Interviewer: The target is a DUF86 domain-containing protein from Phenylobacterium: MSSEGRGGRAATTRGALEAALRAGRRALQLVAADGMDSYLVNEERQLAVERLLLRFGEALKAVPEDVLNAVDPAQDWIGPRRFRDLAAHWYTEGLDHRLIWRALRNELPQATNAIERFLQADEPSD

The starting binder is a nanobody: QVQLQESGGGLVQAGGSLRLSCAASGSIFGLSRGGWYRQAPGKEREFVATISLSGLTSYADSVKGRFTISRDNAKNTVYLQMNSLKPEDTAVYYCAVYAFTPDTLVFAEQYWGQGTQVTVSS

The two are predicted to dock like this:
């Protein structure tokens, strides 16, 4: 039972984490079925992943750093929060989707799992 | 392309102190999060401490109050000050850092050191 409600600030932070989780999970679904070669030839999927990573990072910007540290003190939260700015530097050549594929396979699953566990445990009375 | 150099391990009597250092070098623009992990013989690797880019720290319960993690961003180096050492702290200590490199697009990539032995005699 979630016995204690959250104030406005806590509800806003929870909403941001939920938005990040949804965006991250959807991005993982888009690359789950096939290998890198299938992903690299599917421009529509690549564009969808880019949009989802932008949403993931923007949602994380709304989460205070101390909360992200509590979500997973061993996780890099800085990189994904900076994704929009980093991606803008590649505007003329396009994003290197080999790097995006590796992040989706190697790092994003851990980040989304940590957010999910935190949200499930976020209820009062630790 | 990125190398971690750990130092500061060794043999020390219970109650003593050691300071571990982990310097990252290579094609890096800086470190995101740094951390220390350890693995005792016959056990799984366990979390010891982490420090965020802004200096927020977290510690395993077994080391709180005795260990302090710190960082020097100009040197891309993470430190672990270990005080009041116990025989139970005997393990190989591994540095793990996230580094921003020319290939960083989403997550900073994690790199692991080779490990340094810490032995605490009773």
């Amino acid at each position: 039972m979630s016995s204690e409600g959250r104030g406005g600030r806590a509800a806003t932070t929870r909403g941001a984490l939920e938005a990040a989780l949804r965006a991250g999970r959807r991005a993982l679904q888009l690359v789950a079925a096939d290998g890198m070669d299938s992903y690299l030839v599917n421009e529509e999927r690549q564009l969808a992943v880019e949009r989802l990573l932008l949403r993931f990072g923007e949602a994380l910007k709304a989460v205070p750093e101390d909360v992200l540290n509590a979500v997973d003190p061993a996780q890099d939260w800085i990189g994904p929060r900076r994704f929009r700015d980093l991606a803008a530097h590649w505007y003329t050549e396009g994003l290197d989707h080999r790097l995006i594929w590796r992040a989706l396979r190697n790092e994003l699953p851990q980040a989304t799992n940590a957010i999910e566990r935190f949200l499930q445990a976020d209820e009062p009375s630790d | 392309q990125v190398q971690l150099q750990e130092s500061g391990g060794g043999l020390v009597q219970a109650g003593g102190s050691l300071r571990l250092s982990c310097a990252a070098s290579g094609s890096i623009f800086g470190l995101s999060r740094g951390g220390w992990y350890r693995q005792a013989p016959g056990k799984e690797r366990e979390f010891v401490a982490t420090i965020s880019l802004s200096g927020l720290t977290s510690y395993a319960d077994s080391v709180k109050g005795r260990f302090t993690i710190s960082r020097d961003n100009a040197k891309n180096t993470v430190y672990l000050q270990m005080n009041s050492l116990k025989p139970e702290d005997t393990a190989v200590y591994y540095c793990a850092v996230y580094a921003f490199t020319p290939d960083t697009l989403v997550f900073a990539e994690q790199y692991w050191g080779q490990g340094t032995q810490v032995t605490v005699s009773s």

Numbering runs sequentially along each chain. How does the design sit?

Designer: Every structure and outcome here is a computed prediction, with no assay behind it. The binder's CDR1 and CDR2 loops hydrogen-bond to the target's helical E65 and N69 and its loop from P73 to D76. In CDR3, L105, V106 and F107 lie against a largely hydrophobic helical surface that includes the target's F83, L99, I100 and L108.

Interviewer: What does L105→E do in the binder's CDR3?

Designer: It is predicted to destabilize the complex. Leucine rests against the target's F83, L95, L99 and I100. Glutamate keeps L99 and hydrogen-bonds to W90 and the D96 backbone, but that probably cannot repay the lost hydrophobic contact. The starting design remains the baseline.

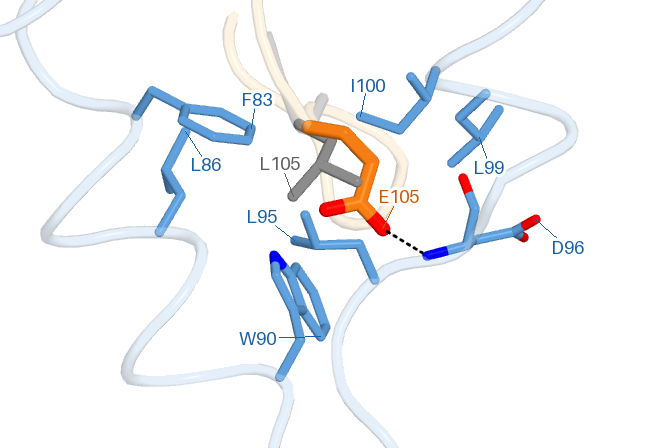
L105→E near the target's F83, W90, L95, D96, L99 and I100, with the old side chain gray, the new one orange and target residues blue. Only one of the repeated predictions is pictured each time, with dashes for its possible hydrogen bonds; some don't hold up in repeat predictions, and the text doesn't count them.

Interviewer: And next door, V106→I?

Designer: Computed binding goes down, so valine stays. Isoleucine keeps valine's contacts with the target's L53, F83 and A103 and adds I100. However, the binder's D103 loses the target's L99, and L105 loses F83. The extra bulk may displace its neighbours.

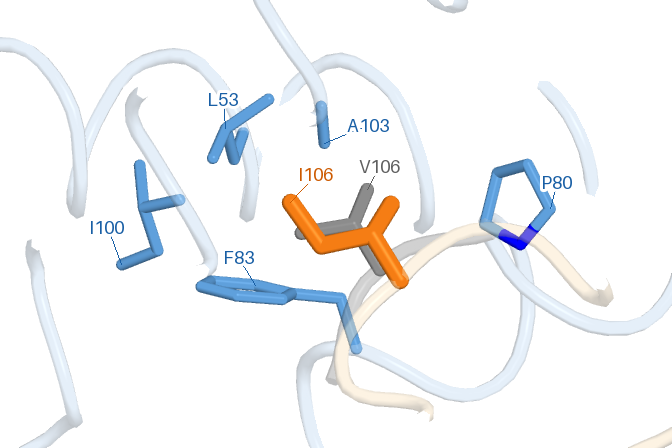
V106→I among the target's L53, F83, I100 and A103.

Interviewer: What about L56→G in CDR2?

Designer: This replacement is predicted to destabilize the complex and is dropped. Leucine lies across the target's E65, D66 and N69, whereas the mutant cannot be placed reliably. Glycine plausibly removes that cover and loosens the loop.

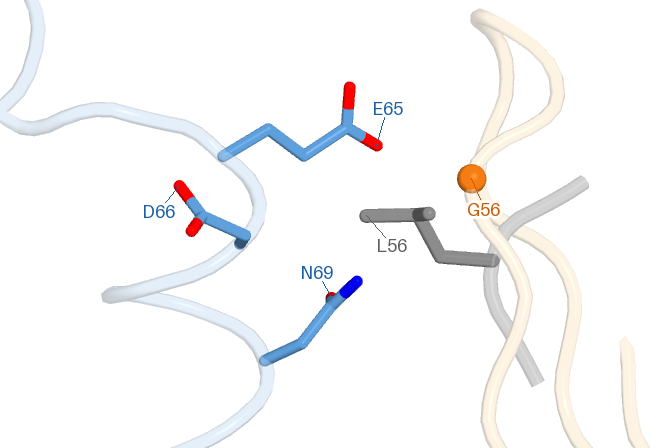
L56→G beside the target's E65, D66 and N69.

Interviewer: How does S58→T fare together with Q110→V?

Designer: The pair is predicted to stabilize the complex and becomes the baseline. In CDR2, threonine keeps serine's hydrogen bond to the target's N69 and also touches P73, a natural partner for its methyl group. Position 110 in CDR3 makes no lasting contact with either side chain. Threonine offers the visible explanation, but the two effects cannot be separated.

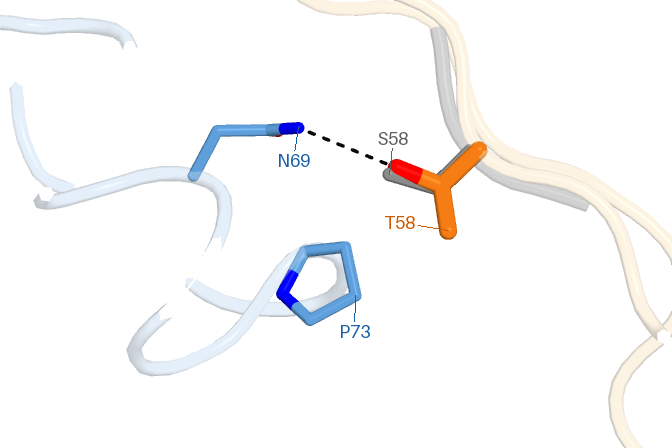
S58→T with the target's N69 and P73.

Interviewer: Suppose R33→I in CDR1 comes with T58→L?

Designer: Computed binding goes down sharply, and neither is kept. Arginine hydrogen-bonds to the target's N69 and the backbone of P73 and Q75, while threonine also bonds to N69. No dependable pose emerges for the mutant. Neither new side chain can form hydrogen bonds, a likely cause, though the blame cannot be divided.

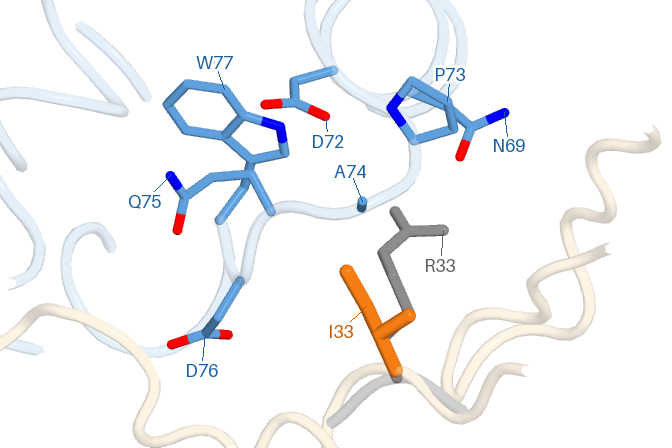
R33→I laid onto the earlier design's pose, near the target's N69, P73, A74 and Q75.

Interviewer: What happens with F29→Y, also in CDR1?

Designer: Computed binding goes up, and tyrosine joins the baseline. Neither ring touches the target consistently, and the binder's Y98 loses contact with the target's D76. The contacts do not explain this gain.

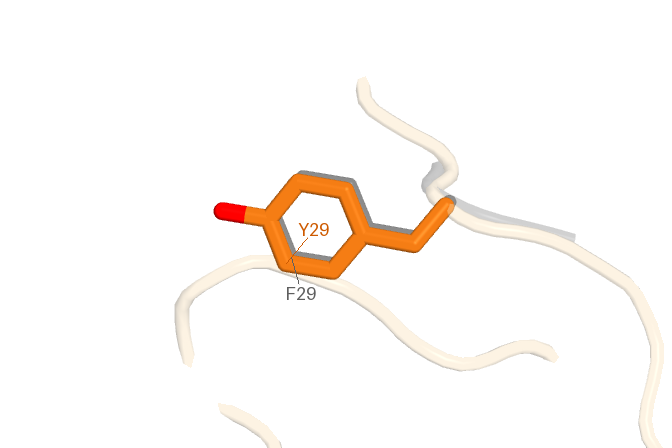
F29→Y, with no target residue close enough to be drawn.

Interviewer: And S54→T in CDR2?

Designer: Computed binding is essentially unchanged, so the baseline keeps serine. Its hydrogen bond to the target's E65 disappears with threonine, which finds no regular partner. That bond seems dispensable, perhaps because the binder's S52 also holds E65.

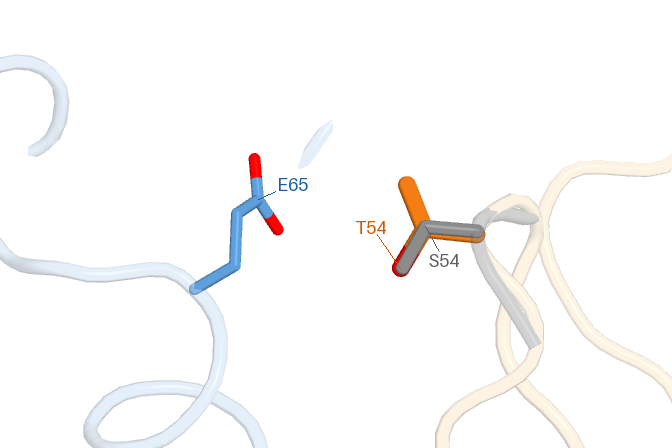
S54→T beside the target's E65.

Interviewer: What does D103→W do in CDR3?

Designer: It is predicted to destabilize the complex severely and is discarded. Aspartate rests on the target's L99, which tryptophan only grazes, and the binder's F107 loses the target's Q75. The large ring may disturb the loop without finding a pocket, although these modest contact changes hardly explain so large a drop.

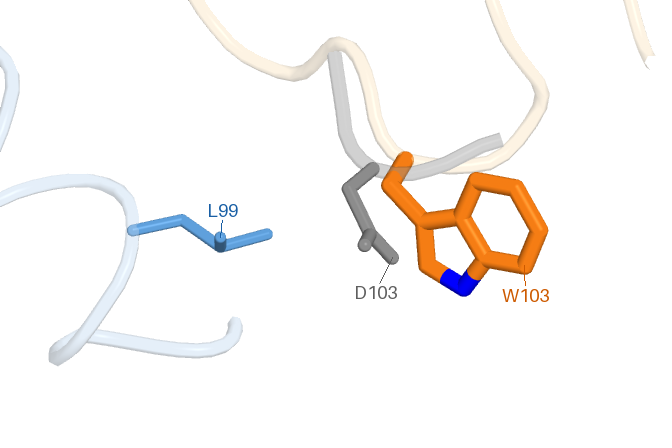
D103→W next to the target's L99.

Interviewer: How about L53→N in the binder's CDR2?

Designer: Computed binding holds about level, and leucine stays. Both side chains lie against the target's I78, so this contact apparently does not require a hydrophobic residue.

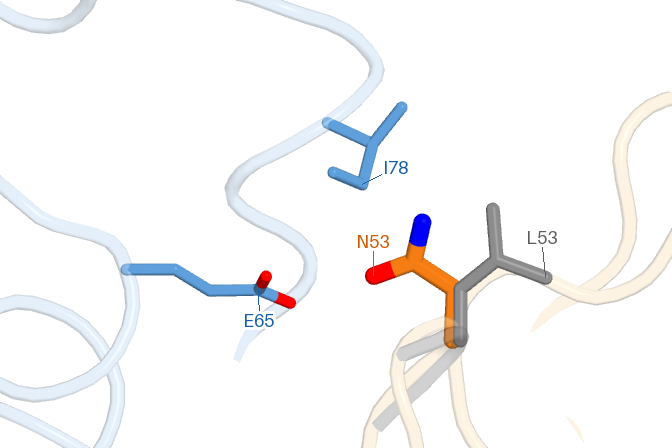
The binder's L53→N near the target's E65 and I78.

Interviewer: What if T50→W in CDR2 is combined with A108→N in CDR3?

Designer: A large drop in computed binding follows, and the baseline stands. Threonine sits on the target's P73 and hydrogen-bonds to its backbone. Alanine sits against the target's D76 and bonds to it through its own backbone. The mutant has no trustworthy pose. Either larger side chain could crowd these close contacts.

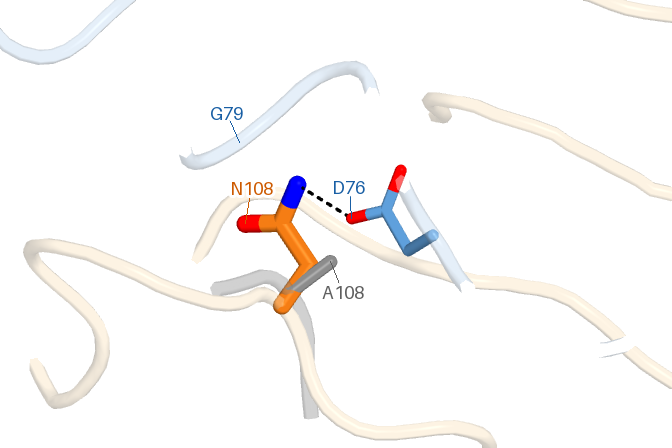
A108→N near the target's D76 and G79.

Interviewer: And Y98→R in CDR3?

Designer: Arginine is predicted to stabilize the complex greatly, making this the new baseline. Tyrosine touches the target's A74 and hydrogen-bonds to its backbone. Arginine keeps that bond, adds one to Q75, lies along Q75 and D76, and forms a salt bridge with the target's E107. A long, positive side chain seems well matched to this acidic neighbourhood.

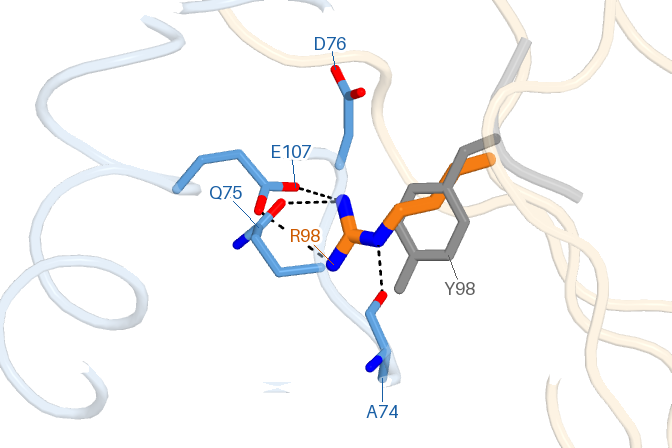
Y98→R with the target's A74, Q75, D76 and E107.

Interviewer: What about S32→R in CDR1?

Designer: Computed binding goes down, so serine stays. Arginine trades serine's hydrogen bond to the target's D76 for a salt bridge and reaches I78. Meanwhile, the binder's L53, L56 and F100 lose the target's I78, D66 and D76 respectively, and the binder's E109 nears the like-charged E107 of the target. Accommodating arginine probably costs more than the bridge returns.

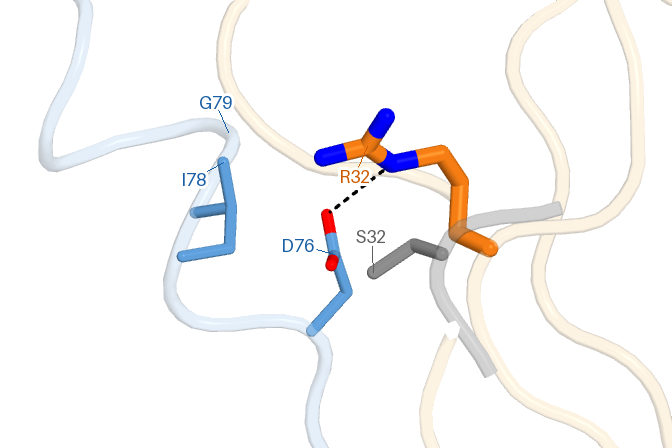
S32→R near the target's D76, I78 and G79.

Interviewer: How does S54→Y with R98→A turn out?

Designer: Together they are predicted to destabilize the complex badly, and both are dropped. Tyrosine lies against the target's E65 and I78, but the binder's hydrogen bonds from positions 52 and 54 to E65 vanish. Alanine just brushes the target's D76, giving up arginine's hydrogen bonds and salt bridge. Losing arginine probably matters, given its earlier gain, but tyrosine may contribute.

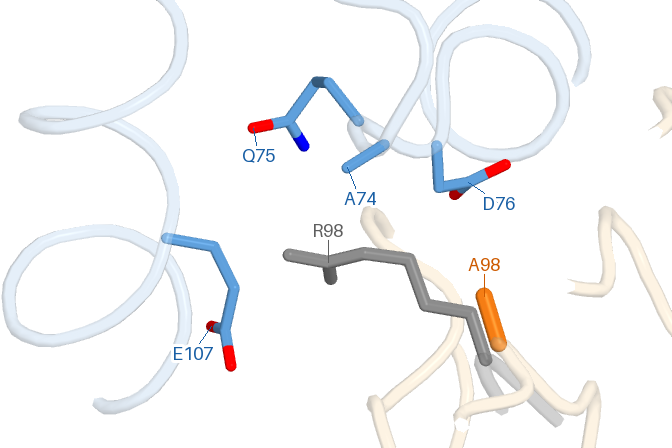
R98→A near the target's A74, Q75, D76 and E107.

Interviewer: And T58→L paired with V106→I?

Designer: Computed binding goes down, leaving the baseline as it is. Leucine keeps the target's P73 but cannot hydrogen-bond to N69. Isoleucine adds the target's L53 and I100, while the binder's L105 loses the target's L86 and L95. That echoes V106→I alone, so the cost of leucine is uncertain.

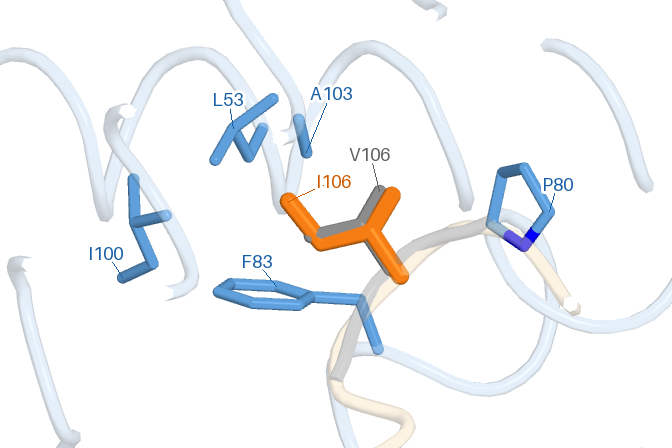
V106→I among the target's L53, P80, F83, I100 and A103.

Interviewer: What does D103→E do?

Designer: It makes little difference to computed binding and is not adopted. Glutamate keeps the target's L99 and reaches R102 for a salt bridge. The binder's L105 gains the target's D96 but loses L95 and I100, which may cancel the benefit.

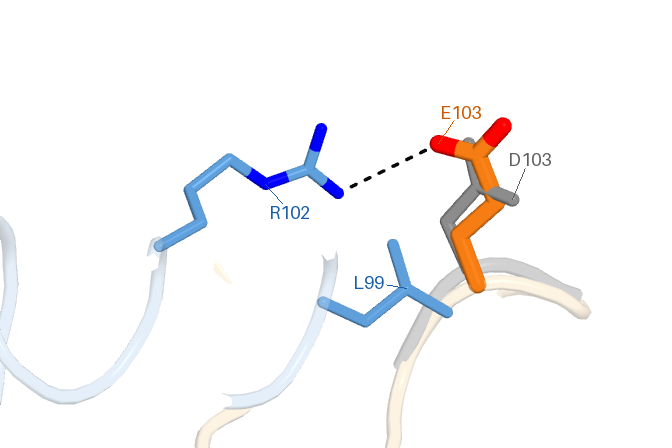
D103→E with the target's L99 and R102.

Interviewer: And S32→G with S52→G?

Designer: Computed binding goes down steeply, so both serines stay. Their hydrogen bonds to the target's D76 and E65 respectively are lost, and the binder's L105 slips off the target's L86 and I100. Missing hydroxyls and floppier loops could both contribute, and neither replacement can be singled out.

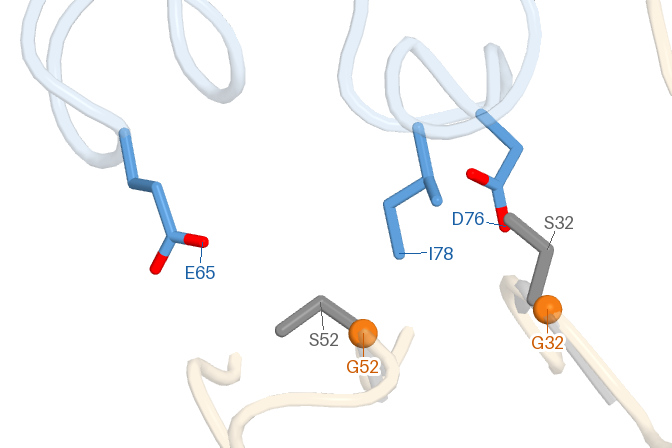
S32→G and S52→G near the target's E65, D76 and I78.

Interviewer: Which design is best overall?

Designer: The one carrying F29→Y, S58→T, Y98→R and Q110→V. Its interface is modelled with confidence, and its computed binding is far above that of the start.

Its sequence is: QVQLQESGGGLVQAGGSLRLSCAASGSIYGLSRGGWYRQAPGKEREFVATISLSGLTTYADSVKGRFTISRDNAKNTVYLQMNSLKPEDTAVYYCAVRAFTPDTLVFAEVYWGQGTQVTVSS

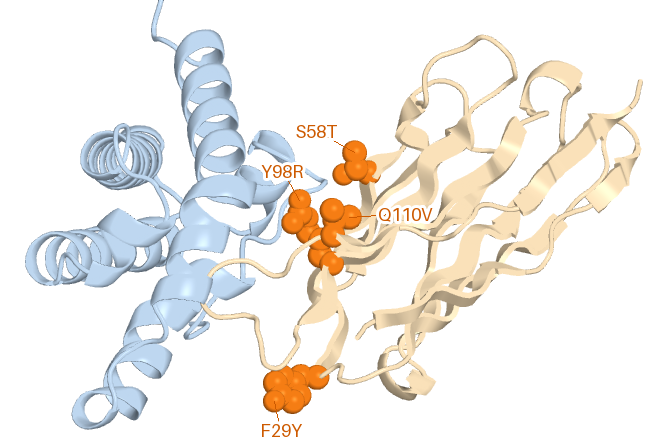
The final complex, with the target pale blue, the binder pale orange and side chains that differ from the start as orange spheres.

Interviewer: What does this target want from a binder?

Designer: The predictions favor polar partners for its loop and nearby acids. The clearest is arginine at binder position 98, reaching the target's A74, Q75 and E107. They also favor keeping the binder's R33, the small hydroxyl side chains at 32, 50, 52 and 58, and A108, though much of that evidence comes from paired replacements.

Across the helices, they favor hydrophobic side chains that fit: the binder's L56, L105 and V106, alongside F107, which is never varied. Position 53 tolerates asparagine, 54 threonine and 103 either acid, while tyrosine at 29 helps for unclear reasons.

They argue against a negative charge at 105, glycine at 56, and added bulk such as arginine at 32, tryptophan at 103 or isoleucine at 106. A new contact can bring no predicted gain when neighbouring residues lose theirs.